The target is small ribosomal subunit protein uS10 from Wolbachia pipientis subsp. Culex pipiens.

Target sequence: MKQDIYIRIKAFDCSLLEKCIREFIDQLKQFNADLSGPIALPRKDSKFTVNRSPHVDKKSREQFEMRISKRLIIVHNPTSTMMKMLADLSFSAGVEVDLKVKEVNI

Starting nanobody, numbered sequentially along the chain: QWQLVESGGGLVQAGGSLRLSCTASGFTVSSYVMGWYRQTAGNEREWVAFISSGGTEIYADSVKGRFTISRDNAKNTVYLQMNSLKPEDTAVYYCAAQYGFFSSEKHWGQGTPVTVSS

A model of the two together, with the target as the first chain:
Amino acid sequence: MKQDIYIRIKAFDCSLLEKCIREFIDQLKQFNADLSGPIALPRKDSKFTVNRSPHVDKKSREQFEMRISKRLIIVHNPTSTMMKMLADLSFSAGVEVDLKVKEVNI
Amino acid sequence: QWQLVESGGGLVQAGGSLRLSCTASGFTVSSYVMGWYRQTAGNEREWVAFISSGGTEIYADSVKGRFTISRDNAKNTVYLQMNSLKPEDTAVYYCAAQYGFFSSEKHWGQGTPVTVSS
Repeated sequence: MKQDIYIRIKAFDCSLLEKCIREFIDQLKQFNADLSGPIALPRKDSKFTVNRSPHVDKKSREQFEMRISKRLIIVHNPTSTMMKMLADLSFSAGVEVDLKVKEVNI
Repeated sequence: QWQLVESGGGLVQAGGSLRLSCTASGFTVSSYVMGWYRQTAGNEREWVAFISSGGTEIYADSVKGRFTISRDNAKNTVYLQMNSLKPEDTAVYYCAAQYGFFSSEKHWGQGTPVTVSS
């Protein structure tokens, strides 16, 4: 029975995210992990508009954005040791990680 | 300034035991992944064992069942109990502190030599 581990990594700071991803992949390779990615996932953007005048002109409107950058890394059929290390996975402040185990079956 | 000081290395006959100690200063060992690595002449350092901040213990296949990593938070010290030693365990043993299992940045001690005679 084979399992893949889907690792989603998120941050507001794209530079911090890229550094963490690069270091993580380098370490996974040192442990001889079989991996795919990093795959850029769609950004979560939040936009809203504030009108400055009761007589609205499109040019007087303001838009605000909040952006979350996301990446996916897949570890294929990890060893039991790799599973233990991944179960305790965390990154620096400002970087969030989410792990999901997916079985590779019929 | 972070410092790691290893001790407990020496000469031992095959089948014997040693306990290595790694005492930290400048940081708290329970807040980091602490690990033991070893290096033979002409080779890269290879990992041996880790203990996470949460107490998860990880061992290399070559030492499973023979080596035990542990931590004494009151003494700010990490140990490596090495039992059933083999000549191939001969190396310089290094203690390391790192932010996670997958961190590329590591803080090293000076190392303590271990020699296992047949």

All structures and outcomes described here are computed predictions, not laboratory measurements.

## Ile58Tyr

The starting nanobody is our baseline. Its Ile58, in the CDR2 loop, rests against target Lys84 and Met85. What does the mutation Ile58Tyr do?

Result: Predicted affinity is lower. The variant has no reliable modelled pose; perhaps the ring is too bulky for this spot.

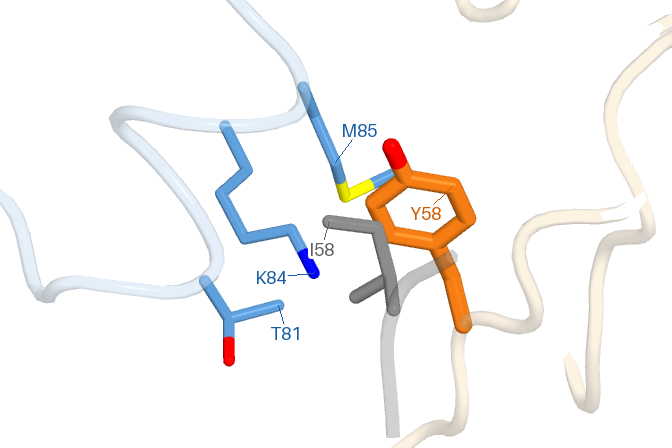
Ile58Tyr, with the old side chain gray, the new one orange, and target Thr81, Lys84 and Met85 blue. Each close-up shows one of several predicted models, with close polar atoms joined by dashes; a bond that most other predictions lack is treated as absent in the text.

## Lys106Trp

Lys106, in the binder's CDR3 loop, only grazes target Gln27. How does a large aromatic group fare here, in Lys106Trp?

Result: The variant has lower predicted affinity. Its placement is uncertain, and so faint an original contact does not explain the loss.

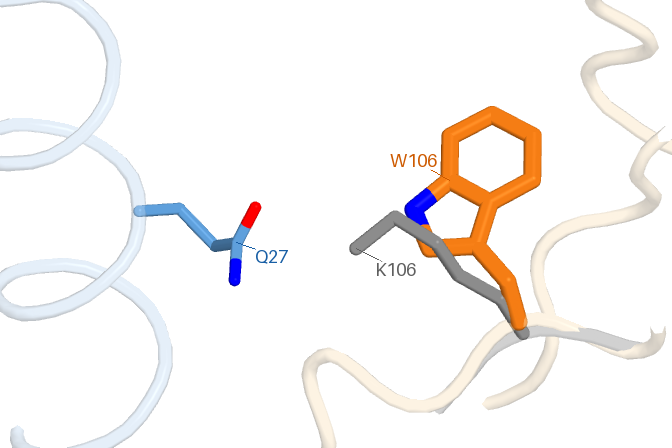
Lys106Trp, overlaid on the baseline pose, beside target Gln27.

## Glu57Tyr, Phe102Tyr and Lys106Gln

Binder Phe102, in CDR3, nestles among target Phe24, Gln27, Leu28, Phe31, Met82, Met85, Leu86 and Leu89. Glu57, in CDR2, brushes target Lys84, as Lys106 does Gln27. What follows from Glu57Tyr, Phe102Tyr and Lys106Gln together?

Result: Predicted affinity falls, and no dependable pose emerges. Burying a hydroxyl in that largely hydrophobic pocket may be costly, but any of the mutations could be responsible.

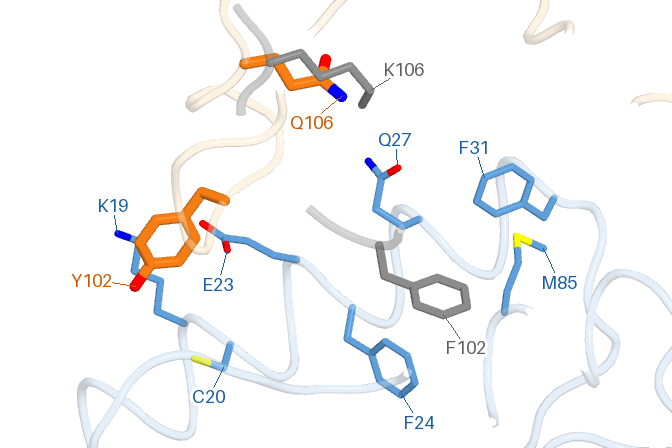
Phe102Tyr and Lys106Gln on the baseline pose, with target residues including Phe24, Gln27, Phe31 and Met85.

## Glu57Val and Phe101Arg

Phe101, in CDR3, lies against target Met85 and Asp88, while binder Glu57 skims Lys84. What if Glu57Val removes a negative charge and Phe101Arg adds a positive one?

Result: The pair lowers predicted affinity and leaves the pose unresolved. Losing the ring against Met85 is one possible cause.

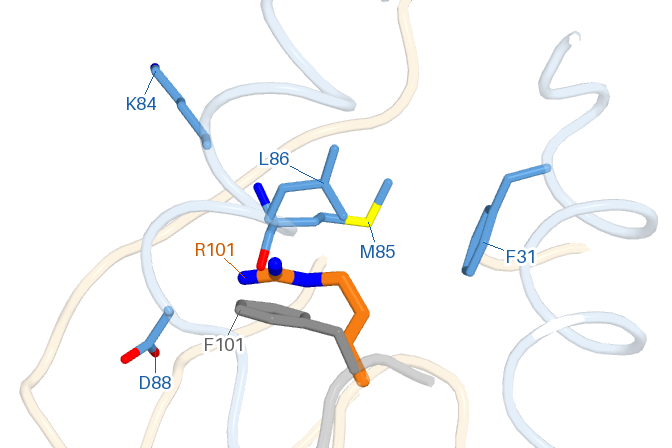
Phe101Arg on the baseline pose, with target residues including Met85 and Asp88.

## Ser52Thr and Ser104Arg

Ser52, in CDR2, lightly touches target Asp88, and Ser104, in CDR3, just reaches target Glu23 and Gln27. How do Ser52Thr and Ser104Arg compare?

Result: Predicted affinity is lower than the baseline's. Without a trustworthy pose, contacts cannot tell us which mutation matters.

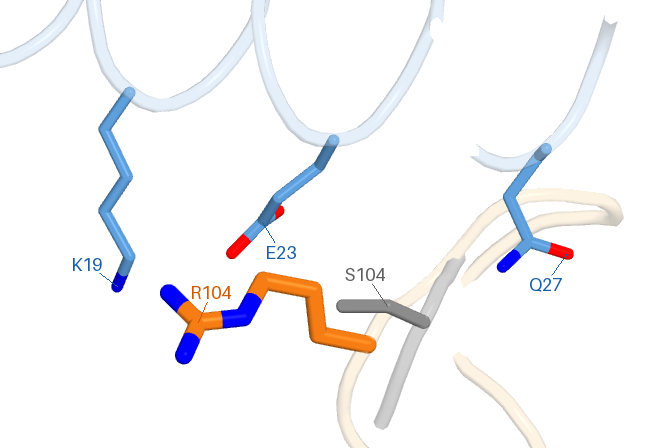
Ser104Arg on the baseline pose, near target Lys19, Glu23 and Gln27.

## Gln98Pro and Phe101Tyr

In CDR3, Gln98 makes no lasting contact, whereas Phe101 meets target Met85 and Asp88. What should we expect of Gln98Pro with Phe101Tyr?

Result: This variant comes out lower in predicted affinity and cannot be placed reliably. Proline may distort the loop, or the added hydroxyl may fit poorly.

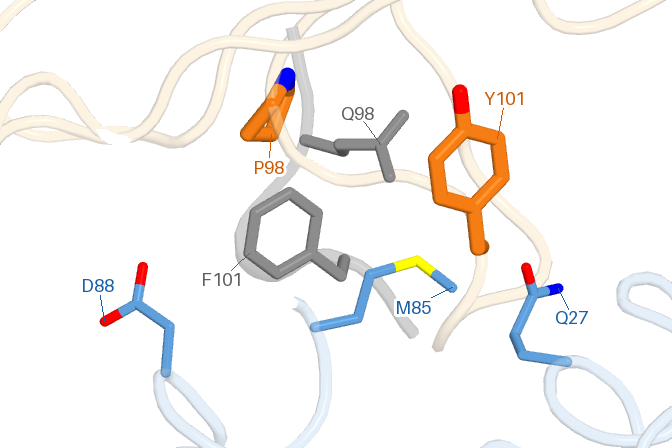
Gln98Pro and Phe101Tyr on the baseline pose, with target Gln27, Met85 and Asp88.

## Phe101Leu

Phe101Leu replaces the binder's ring against target Met85 and Asp88 with a branched hydrophobic group. Are the two interchangeable?

Result: With leucine, predicted affinity is lower and the pose uncertain. This single mutation suggests that the ring's broad, flat surface matters beyond hydrophobicity alone.

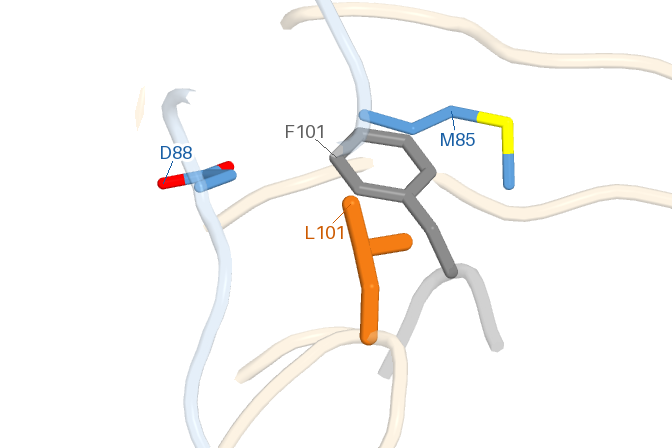
Phe101Leu beside target Met85 and Asp88.

## Lys106Thr

Binder Lys106 sits at the edge of contact with target Gln27. What happens when Lys106Thr makes it short and neutral?

Result: Predicted affinity drops, with no clear pose, so the starting design remains the baseline. Since larger and smaller replacements both lose, lysine's charge or flexible reach may be useful.

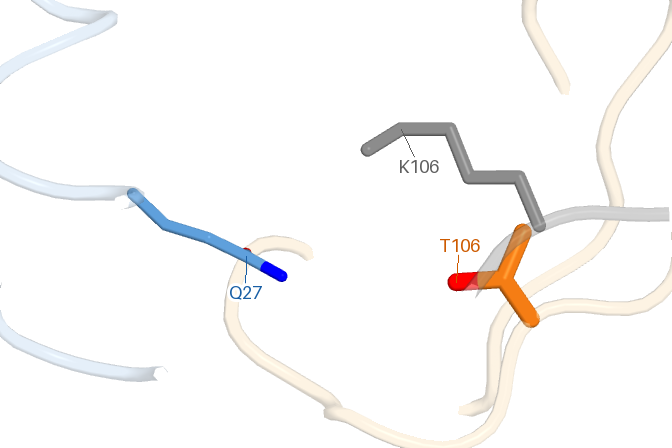
Lys106Thr beside target Gln27.

## Gly54Arg

Gly54, in CDR2, has no side chain and no consistent contact with the target. What does Gly54Arg change?

Result: Predicted affinity is higher, and this variant becomes the baseline. Arg54 lies against target Asp88 and forms a salt bridge with it, while binder Thr56 gains a hydrogen bond to the same residue. Pairing these opposite charges probably helps anchor CDR2.

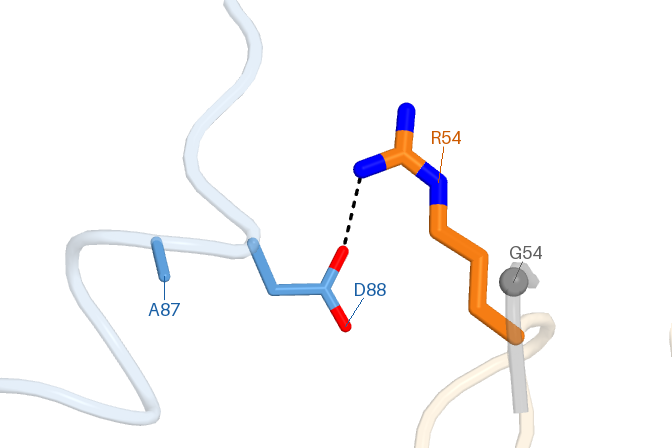
Gly54Arg with target Ala87 and Asp88.

## Ile58Leu and Ser103Thr

In this baseline, binder Ile58 contacts target Thr81, Lys84 and Met85, and Ser103, in CDR3, grazes target Gln27. Do the conservative mutations Ile58Leu and Ser103Thr make a difference?

Result: Together they lower predicted affinity. Leu58 loses Thr81, Thr103 makes no stable contact, and the bond from Thr56 to target Asp88 disappears. Binder Trp47 and Phe50 gain packing against target Met85, apparently too little to compensate.

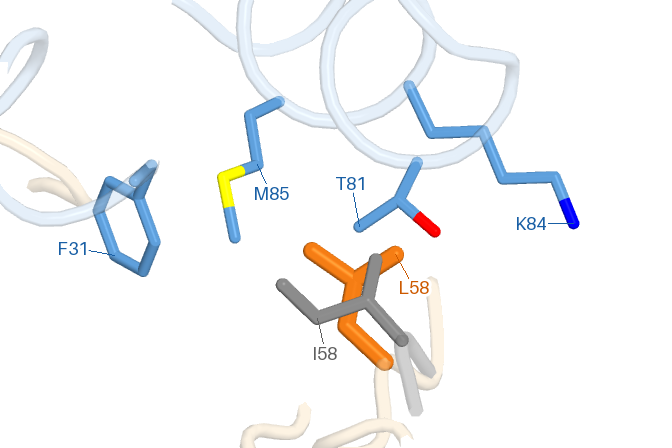
Ile58Leu among target Phe31, Thr81, Lys84 and Met85.

## Glu57Ile and Ile58Val

Binder Glu57 now shares a backbone hydrogen bond with target Lys84, and Ile58 covers Thr81, Lys84 and Met85. Where do Glu57Ile and Ile58Val take us?

Result: Predicted affinity rises, and both mutations join Arg54 in the baseline. Val58 keeps the same partners, Ile57 only brushes Lys84, and the binder's framework Trp47 gains contact with target Thr81. The smaller valine may let the surfaces settle together, though neither mutation is tested alone.

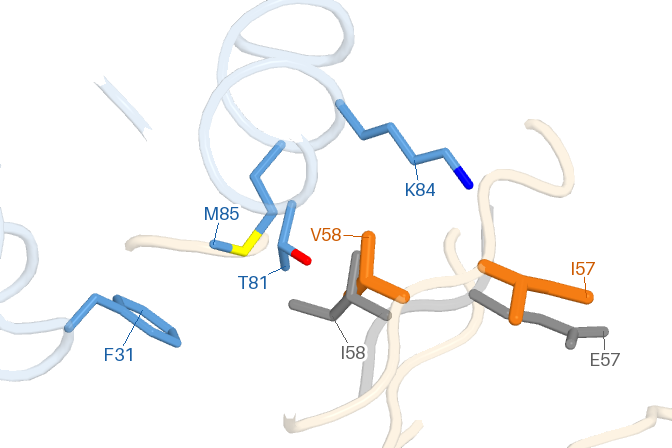
Glu57Ile and Ile58Val with target Phe31, Thr81, Lys84 and Met85.

## Ile57Thr and Phe101Tyr

Binder Ile57 skims target Lys84, and Phe101 leans on Met85 and Asp88. What if each position acquires a hydroxyl, through Ile57Thr and Phe101Tyr?

Result: The outcome is lower predicted affinity. Thr57 makes a backbone hydrogen bond with Lys84, Tyr101 keeps its packing and bonds to Asp88, and binder Phe50 reaches Met85. However, binder Thr56 loses its bond to Asp88. New hydrogen bonds may not repay a lost one plus the cost of shedding water.

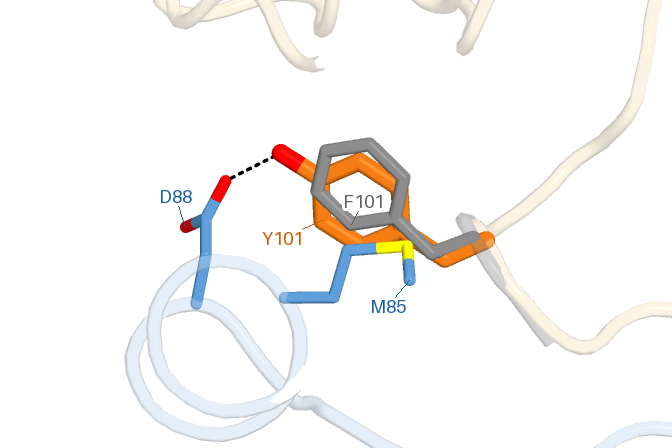
Phe101Tyr beside target Met85 and Asp88.

## Val58Phe and Phe102Val

Binder Val58 touches target Thr81, Lys84 and Met85, while Phe102 fills the hydrophobic pocket. Can they trade side chains, as Val58Phe and Phe102Val?

Result: Predicted affinity is far lower, and no reliable pose is found. The exchange plausibly crowds position 58 while underfilling the pocket.

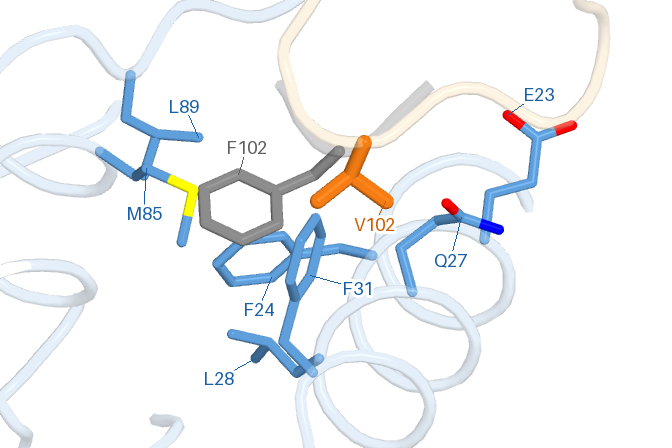
Phe102Val on the baseline pose, with target residues including Phe24, Leu28, Phe31 and Leu89.

## Lys106Asn

In the present baseline, binder Lys106 hydrogen-bonds to target Gln27. How does Lys106Asn, which offers another hydrogen-bond donor, perform?

Result: Asparagine gives much lower predicted affinity and an uncertain pose. It lacks lysine's reach and charge, as do tryptophan, glutamine and threonine, which may be their shared weakness.

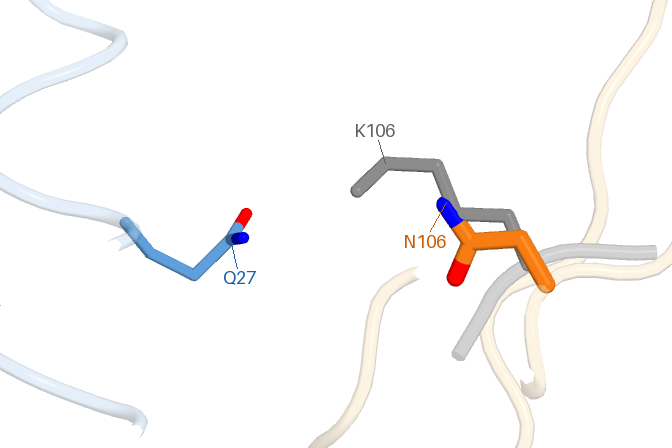
Lys106Asn on the baseline pose, beside target Gln27.

## Phe102Met and Ser103Asn

Binder Phe102 occupies the pocket, and neighbouring Ser103 lightly meets target Gln27. What comes of Phe102Met with Ser103Asn?

Result: Predicted affinity falls steeply, leaving no dependable pose. Flexible methionine may be a poor substitute for a rigid ring, although Asn103 could contribute.

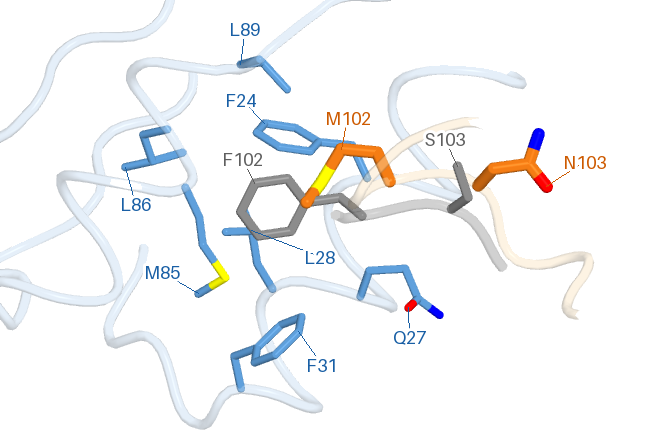
Phe102Met and Ser103Asn on the baseline pose, with target residues including Phe24, Gln27 and Phe31.

## Arg54Asn, Val58Trp and Phe102Ile

Binder Arg54 pairs with target Asp88, Val58 meets Thr81, Lys84 and Met85, and Phe102 sits in the pocket. How do Arg54Asn, Val58Trp and Phe102Ile add up?

Result: The combination is far lower in predicted affinity and cannot be placed with confidence. A lost charge pair, extra bulk at 58 and a missing ring are all plausible causes.

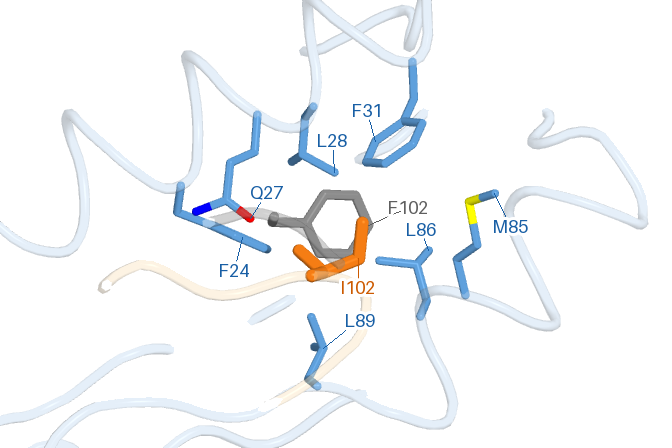
Phe102Ile with target residues including Phe24, Leu28, Phe31 and Met85.

## Tyr99Lys, Ser103Arg and Ser104Arg

In CDR3, Tyr99 has no persistent contact, Ser103 grazes target Gln27, and Ser104 grazes Glu23 and Gln27. What does added positive charge do, through Tyr99Lys, Ser103Arg and Ser104Arg?

Result: Predicted affinity is higher, and all three enter the baseline. Arg103 forms a salt bridge with target Glu23. Arg104 packs against Glu23, shares a backbone hydrogen bond with it, and forms a salt bridge with target Asp26. Lys99 merely brushes target Ser90.

Matching the acidic helix surface is the likely benefit, but no mutation earns sole credit. Ser104Arg also appears in the losing variant with Ser52Thr, so context may matter.

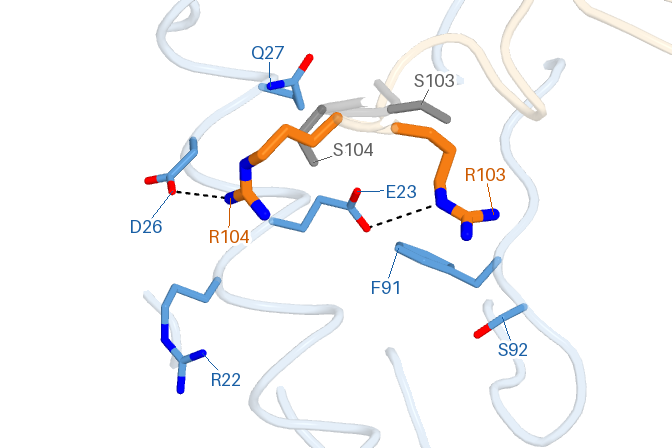
Ser103Arg and Ser104Arg with target residues including Glu23, Asp26 and Gln27.

## Arg104Lys

Binder Arg104 engages both Glu23 and Asp26 of the target. Does Arg104Lys, which keeps the charge, change anything?

Result: Predicted affinity is essentially unchanged, and the baseline keeps arginine. Lys104 retains the packing and backbone bond with Glu23 but loses the Asp26 salt bridge, suggesting that this bridge is dispensable.

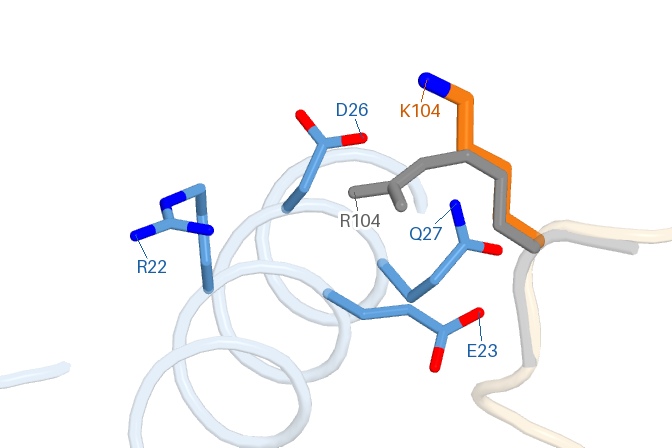
Arg104Lys with target Arg22, Glu23, Asp26 and Gln27.

## What the predictions favor

The best design carries Gly54Arg, Glu57Ile, Ile58Val, Tyr99Lys, Ser103Arg and Ser104Arg. Its predicted affinity is far higher than the starting design's, and its interface is modelled with confidence.

Best sequence: QWQLVESGGGLVQAGGSLRLSCTASGFTVSSYVMGWYRQTAGNEREWVAFISSRGTIVYADSVKGRFTISRDNAKNTVYLQMNSLKPEDTAVYYCAAQKGFFRREKHWGQGTPVTVSS

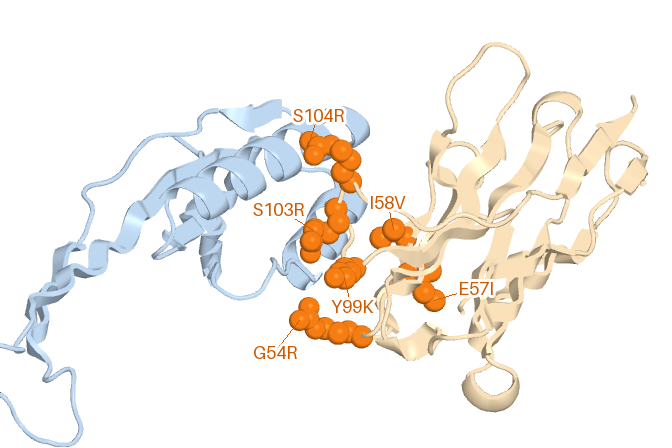
The whole final complex, with the target pale blue, the binder pale orange, and side chains that differ from the start as orange spheres.

The predictions favor a hydrophobic centre: binder Phe102 in the pocket between the target's helices, Phe101 against target Met85 and Asp88, and Trp47 and Phe50 against target Phe31. A compact side chain such as valine at binder position 58 suits target Thr81, Lys84 and Met85.

Around that centre, they favor positive charges and hydrogen-bond donors. Binder Arg54, Ser52 and Thr56 converge on target Asp88, while Arg103 and either arginine or lysine at 104 face target Glu23. Framework Lys64 bonds to target Thr81, and binder position 106 does best as lysine.

The predictions argue against replacing Lys106 or Phe101. They also discourage replacing Phe102, putting an aromatic ring at 58, or sacrificing the bond from Thr56 to target Asp88, though much of that evidence comes from combined mutations.